The target is a DUF4440 domain-containing protein from Enterobacteriaceae.

Target sequence: MSFKADLNLMRKEWYNAFYNGNTEQLDYLETEWFISTNGQKVLYKKHQLRKVDMRHPEHKKLAITRAEYEVEIRKFKDIACVTGKAALDDGEDVSNIGFVENWIMLNGGWKLQFVTFEEL

Starting minibinder sequence: MSYLEWLFSDSNGFSGDVVDISKSKKSFLGPFFDDASESDLSPEQKKEFRRAQKVTIFAIKVALEYRPPNRRTNRFLRRLLKVLQ

Structure prediction before any mutation:
């Protein structure tokens, strides 16, 4: 069993929770000090969860198709850094983003500590 | 408006929930605990934060080395490093 399989499972769960607005799952998969950024502003865990929770319930489940490419995974002890690009299709438009993720192994599970997004 | 654009916007009366690091004069810790509450951290909480900070610094350095640079994102991540110490 490679660490990449375990990590990629958690990554899939995080993105599913992220786009579906599942704040309980996001909270579980993120560290206490989770930070996200879009290259201009920072959104801390507390603020991310609050903003995601404020979405209208009937719109929480977005039908976003995410297709990754140019993905590279680097492991450094209990830290994994994932870089890549993704095409996001929301049914009307396709956009491309670059991403960087930092995961840390805590209590037997990979948790997301840091993520940045860049519109390409 | 894309999901990411919405997430990082200042809309819906949540100004202050999104931090523009280029304009911040306070430590990176401040937005986690409001302006008046940094002194309320236990020694254990401070240790946990410093570990998370070090891990984030390390991750940004790795990303800058292995990620194809967009100039804007590269500049922002290098600025974030300076804020994090």

All structures and binding effects here are computed, and none has been tested by experiment.

Round 1 mutates binder tyrosine 66 to phenylalanine, and the predicted binding is about as strong as in the parent sequence, the best design so far. Either ring rests against target Arg74 from helix 3, so the hydroxyl seems dispensable here. Only improvements are carried forward, so tyrosine stays.

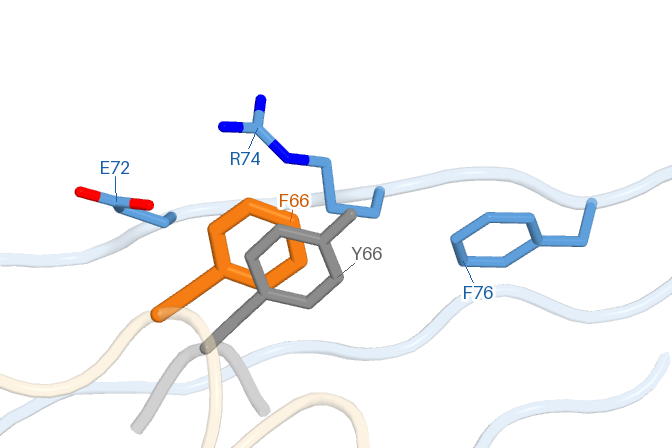
Tyrosine 66 (gray) to phenylalanine (orange), with target Glu72, Arg74 and Phe76 in blue. Dashes in these pictures mark polar contacts in a single prediction; the description keeps to bonds found in a majority of the models.

Round 2 changes arginine 67 to phenylalanine. All told, the variant is predicted to bind more strongly, and it becomes the parent sequence. Both loop residues contact target Thr83, so the contacts leave the gain unexplained. Perhaps an uncharged side chain suits this spot better.

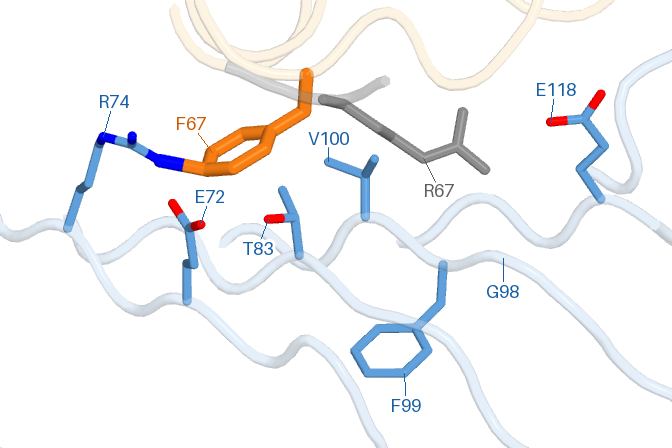
Arginine 67 to phenylalanine, with target Arg74, Thr83 and Val100.

With tryptophan 6 to glutamate in place in round 3, the modelled binder underperforms the parent sequence. The helix 1 tryptophan lies against target Lys51 and Arg55, as aromatic rings often do with positive side chains. The variant cannot be placed reliably, but an opposite charge is apparently no substitute.

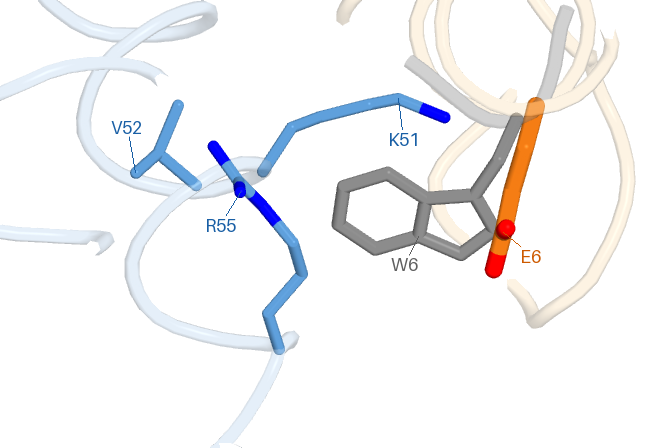
Tryptophan 6 to glutamate, with target Lys51, Val52 and Arg55.

Round 4 tries phenylalanine 76 to leucine, which seems from the prediction to bind less strongly than the parent sequence. The helix 4 ring covers target Thr37, Gly39 and Gln40. The variant's position on the target is uncertain, leaving the cause open.

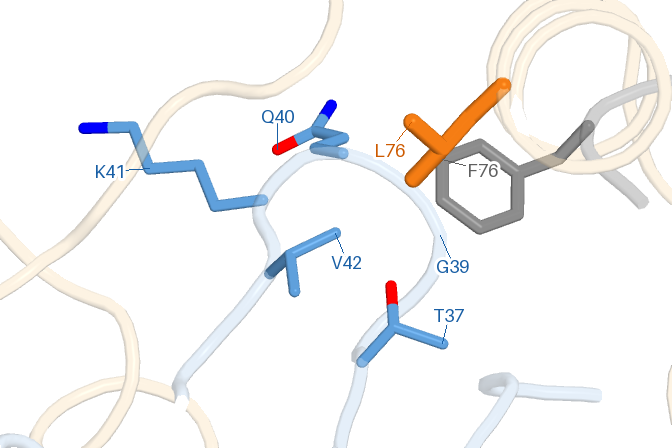
Phenylalanine 76 to leucine, with target Thr37, Gly39 and Gln40.

In round 5, tyrosine 3 to phenylalanine is expected to leave binding about as it is. This helix 1 residue loses its hydrogen bond to the backbone of target Phe18 but still nestles against Phe18 and Tyr19. The ring may matter more than the hydroxyl.

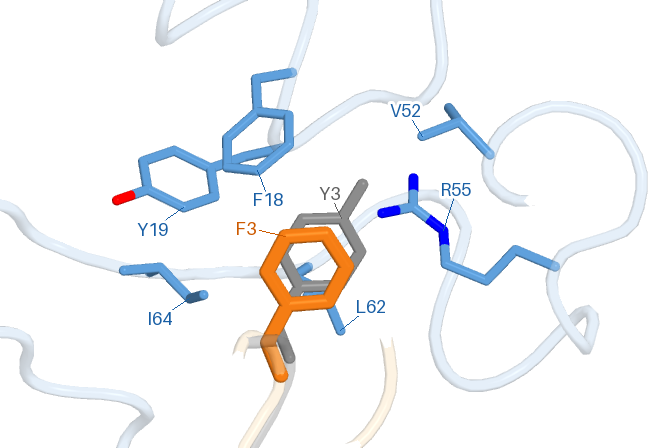
Tyrosine 3 to phenylalanine, with target Phe18, Tyr19 and Leu62.

Round 6 sets alanine 59 to arginine against the parent sequence: the variant is predicted to bind far more weakly. The helix 3 alanine sits against target Asn102. No dependable arrangement emerges for arginine, whose long, charged side chain probably lacks room.

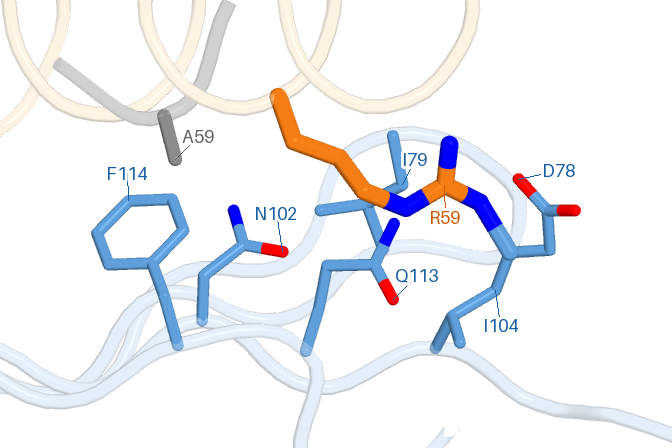
Alanine 59 to arginine, with target Asn102, Ile104 and Phe114.

In round 7, with alanine 52 changed to valine, the computed bond with the target is weaker than in the parent sequence. This helix 3 position keeps its contact with target Trp33 and now reaches Gln113, while binder Thr56 loses its hydrogen bond to that glutamine. Valine may disturb its neighbor in this setting.

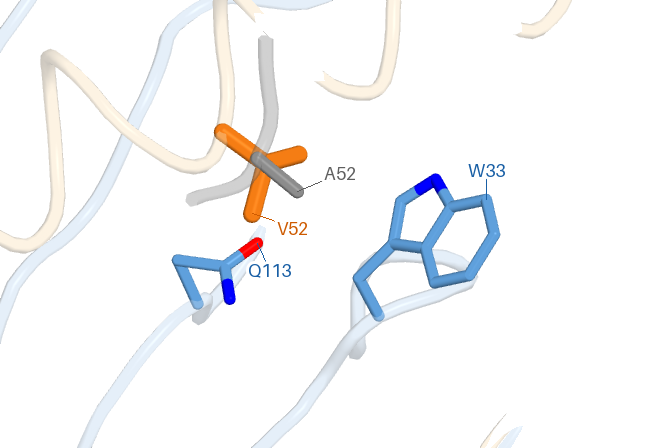
Alanine 52 to valine, with target Trp33 and Gln113.

Round 8 changes alanine 59 to threonine. Overall, the variant is predicted to bind more weakly. Threonine adds a hydrogen bond to target Asn102 and touches Phe114, but the bond between binder Thr56 and target Gln113 disappears. Together with the arginine result, this suggests that position 59 needs to stay small.

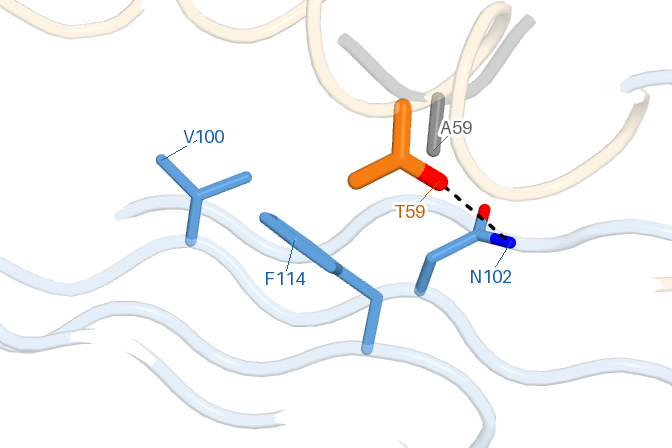
Alanine 59 to threonine, with target Val100, Asn102 and Phe114.

With arginine 71 to serine in round 9, the modelled binder outbinds the parent sequence and replaces it. The loop arginine has no lasting target contact, and serine only grazes target Glu118. The benefit may be indirect, since binder Tyr66 moves from target Arg74 to Thr83 and Gly84, hydrogen bonding to the glycine's backbone.

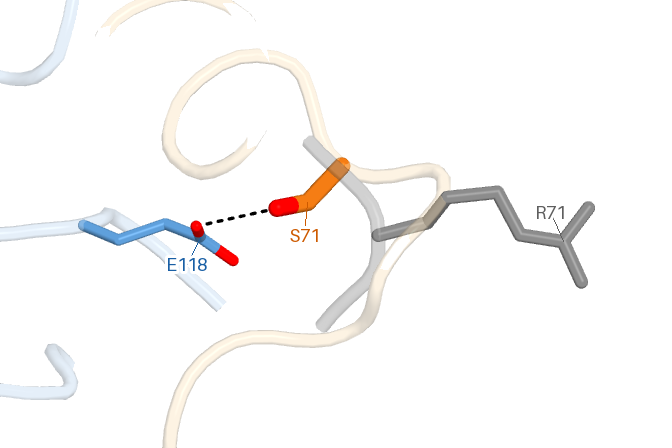
Arginine 71 to serine, with target Glu118.

Round 10 combines asparagine 12 to aspartate with serine 22 to proline. In the prediction, this variant binds more strongly than the parent sequence, and both loop mutations are kept. Position 12 skims target Lys51 before and after, while position 22 makes no steady contact. Aspartate could complement the lysine's charge and proline could stiffen the loop, but neither can be credited alone.

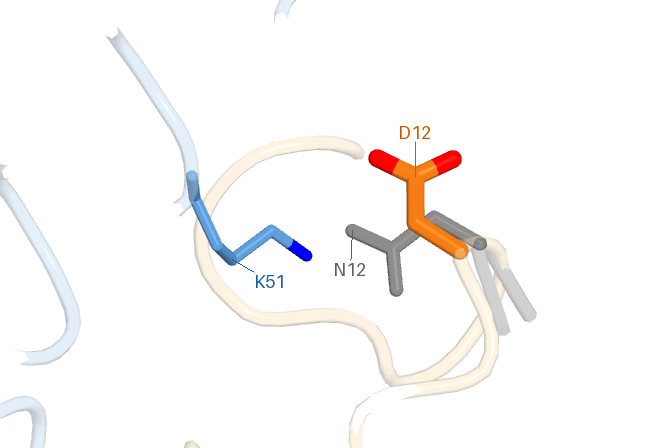
Asparagine 12 to aspartate, with target Lys51.

In round 11, proline 31 to valine together with arginine 51 to glutamate is expected to leave binding much the same. In helix 2, valine preserves proline's contact with target Tyr44 and its backbone hydrogen bond to Lys46. In helix 3, glutamate gives up the salt bridge to target Asp78. The mutations may each be neutral or may offset one another, and neither is kept.

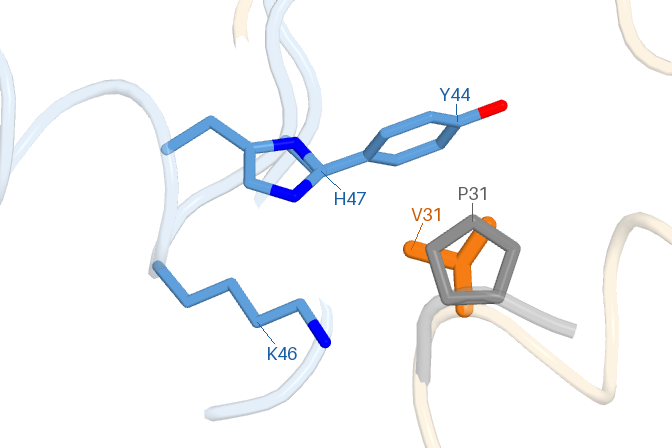
Proline 31 to valine, with target Tyr44, Lys46 and His47.

Round 12 compares proline 31 to glycine with the parent sequence: the variant is predicted to bind tighter and is carried forward. Glycine only brushes target Tyr44 and Lys46, but the backbone of binder Phe33 now hydrogen bonds to that lysine. A more flexible backbone may let neighboring residues settle better.

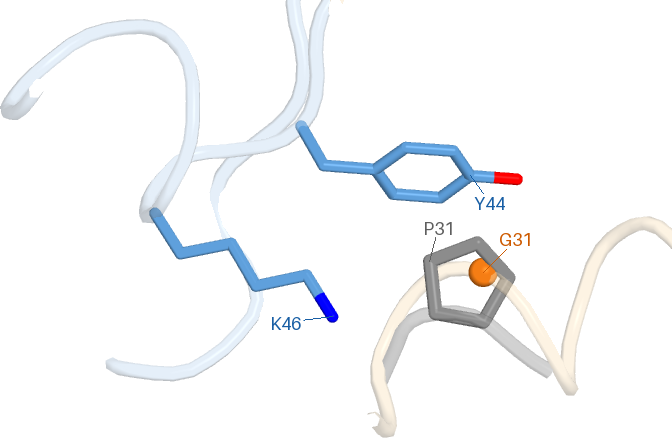
Proline 31 to glycine, with target Tyr44 and Lys46.

In the phenylalanine 76 to threonine variant of round 13, computed binding is about as strong as in the parent sequence. The ring's broad contact, from target Gly39 to Val42, narrows to Gly39, where threonine hydrogen bonds to the backbone. That bond, which leucine's side chain cannot make, may compensate for the lost surface.

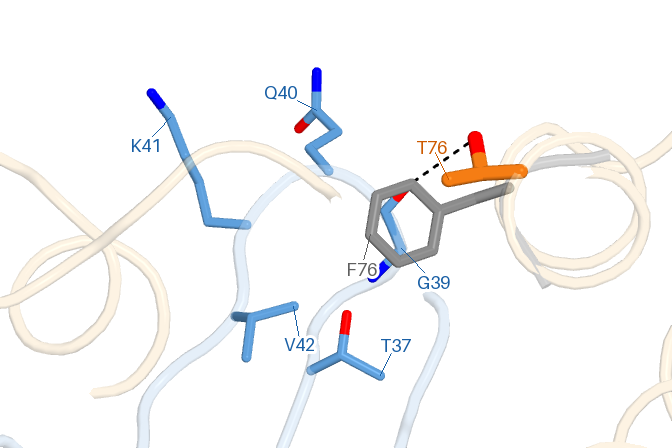
Phenylalanine 76 to threonine, with target Gly39, Gln40, Lys41 and Val42.

Round 14 mutates phenylalanine 32 to leucine. On balance, the variant is predicted to bind more weakly. From helix 2, the ring meets target Trp33, Ile35 and Tyr44. Leucine misses Ile35, and nearby backbone hydrogen bonds to target Tyr44 and Lys46 vanish. This hydrophobic patch seems to prefer the larger, flat side chain.

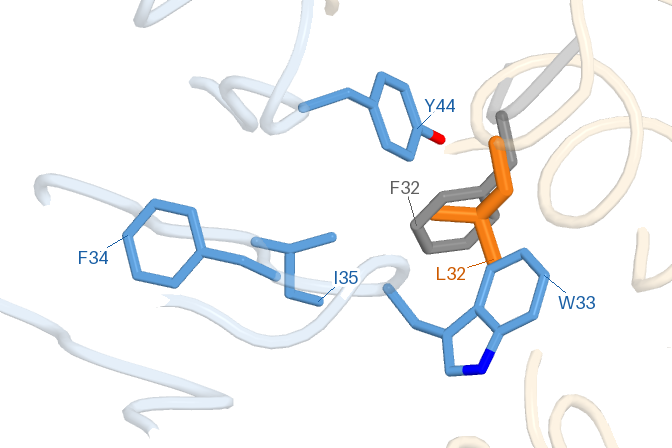
Phenylalanine 32 to leucine, with target Trp33, Ile35 and Tyr44.

With leucine 29 to tryptophan in round 15, the binder is predicted to outbind the parent sequence, so the mutation stays. The helix 2 leucine has no stable target contact, and tryptophan just reaches target Ile35. Elsewhere, binder Asp12 gains a salt bridge to target Lys51 and contact with Met54, so the effect may be indirect.

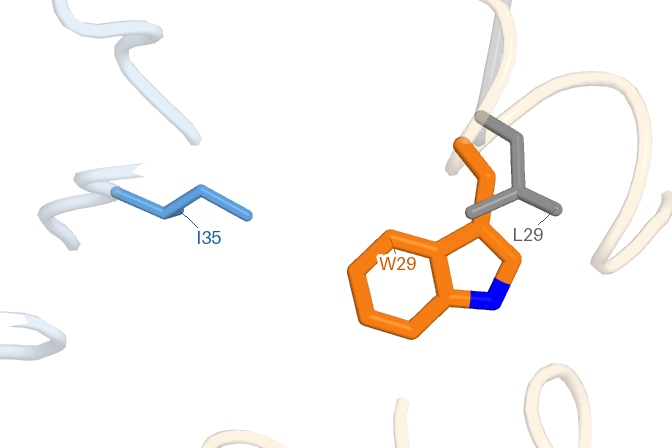
Leucine 29 to tryptophan, with target Ile35.

Round 16 tries threonine 56 to tyrosine, which seems from the model to bind far less strongly than the parent sequence. The helix 3 threonine hydrogen bonds to target Gln113 and leans on Phe114. Tyrosine touches more, bonding to the backbone of target Trp33, Ile35 and Gln113. These contacts do not explain the drop, though accommodating so large a ring may strain the interface.

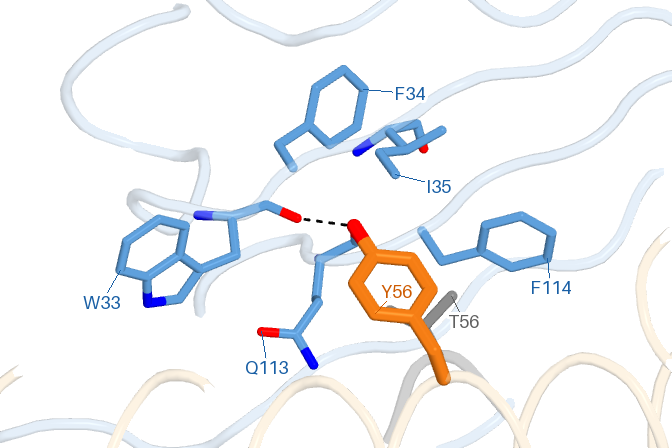
Threonine 56 to tyrosine, with target Trp33, Ile35, Gln113 and Phe114.

In round 17, tyrosine 66 to histidine is expected to leave binding roughly unchanged. Histidine retains the contacts with target Thr83, Gly84 and Val100 and adds a hydrogen bond to the backbone of Phe99. As in round 1, another ring appears to serve equally well.

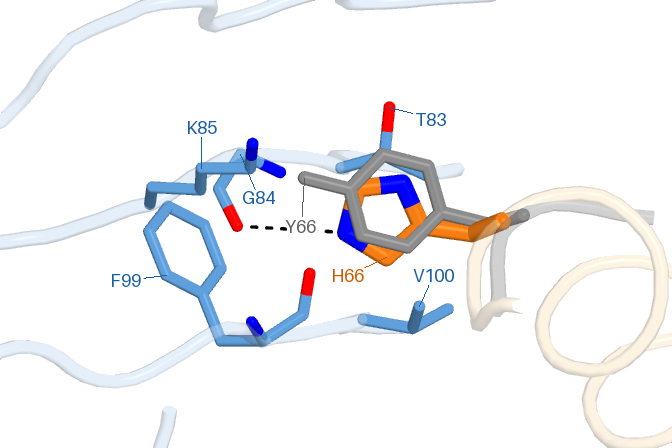
Tyrosine 66 to histidine, with target Thr83, Gly84, Phe99 and Val100.

Round 18 weighs phenylalanine 67 to glutamine against the parent sequence: they are predicted to bind about the same. By now the ring lies across target Gly98, Phe99, Val100, Thr116 and Glu118, whereas glutamine holds no steady contact. The gain in round 2 may therefore owe more to removing arginine than to adding a ring.

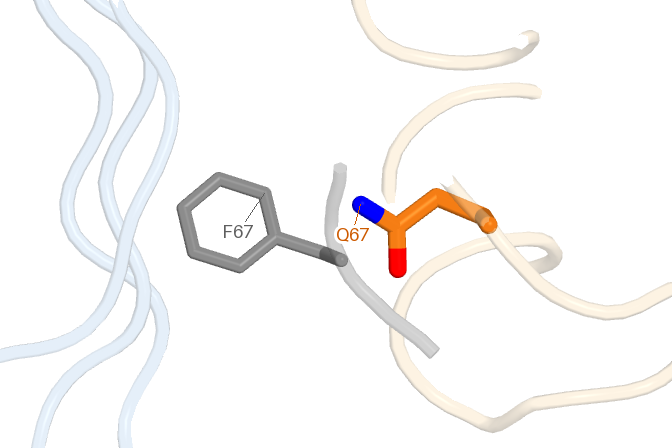
Phenylalanine 67 to glutamine, with the old binder overlaid on the new pose and no target residue near enough to draw.

Round 19 returns to alanine 52 to valine, and predicted binding is about as strong as in the parent sequence, which is retained. Valine again touches target Trp33 and Gln113, but this time binder Thr56 keeps its hydrogen bond. The contrast with round 7 suggests that a mutation's cost depends on the surrounding sequence.

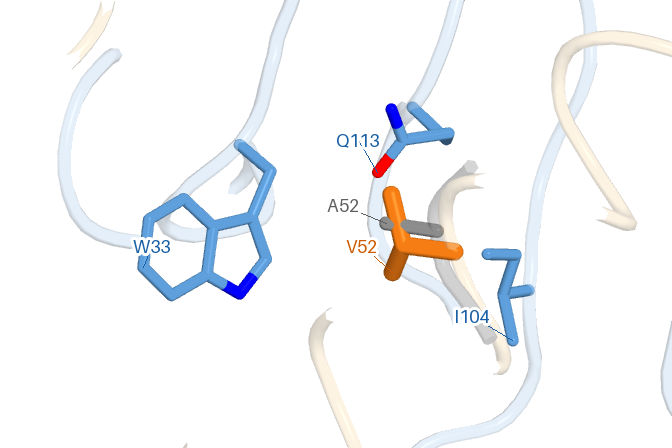
Alanine 52 to valine, with target Trp33, Ile104 and Gln113.

The best design overall is that of round 15, predicted to bind far better than the start. It carries asparagine 12 to aspartate, serine 22 to proline, leucine 29 to tryptophan, proline 31 to glycine, arginine 67 to phenylalanine and arginine 71 to serine.

Final sequence: MSYLEWLFSDSDGFSGDVVDIPKSKKSFWGGFFDDASESDLSPEQKKEFRRAQKVTIFAIKVALEYFPPNSRTNRFLRRLLKVLQ

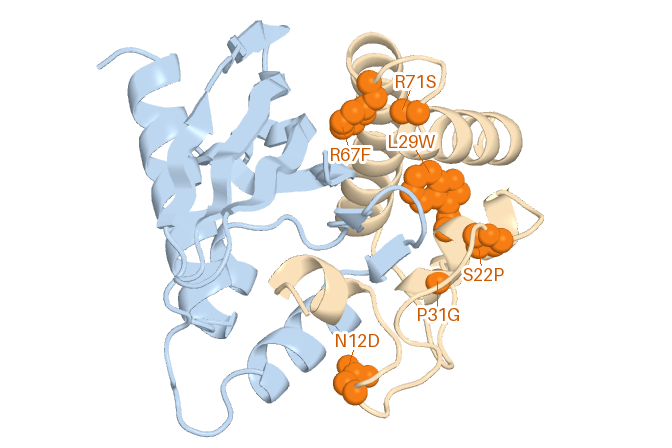
The final complex, with the target pale blue, the binder pale orange and the mutated side chains as orange spheres.

The predictions favor aromatic side chains at binder position 6, against target Lys51 and Arg55, and at position 32, against target Trp33, Ile35 and Tyr44. Rings also sit at position 3, beside target Phe18 and Tyr19, and at position 66, beside target Thr83 and Val100, though the exact ring matters less there. Along helix 3 they favor small residues: alanine at 59 against target Asn102, threonine at 56 bonded to target Gln113, and alanine as the safer choice at 52.

They also favor glycine at 31, tryptophan at 29, an uncharged residue at 67, serine at 71, and aspartate 12 paired with proline 22. Position 76 accepts either a broad ring or a threonine that bonds to target Gly39. They argue against bulk at 56 and 59, glutamate at 6, and leucine at 32 or 76. At 56 and 59 especially, added hydrogen bonds do not appear to make up for a larger side chain.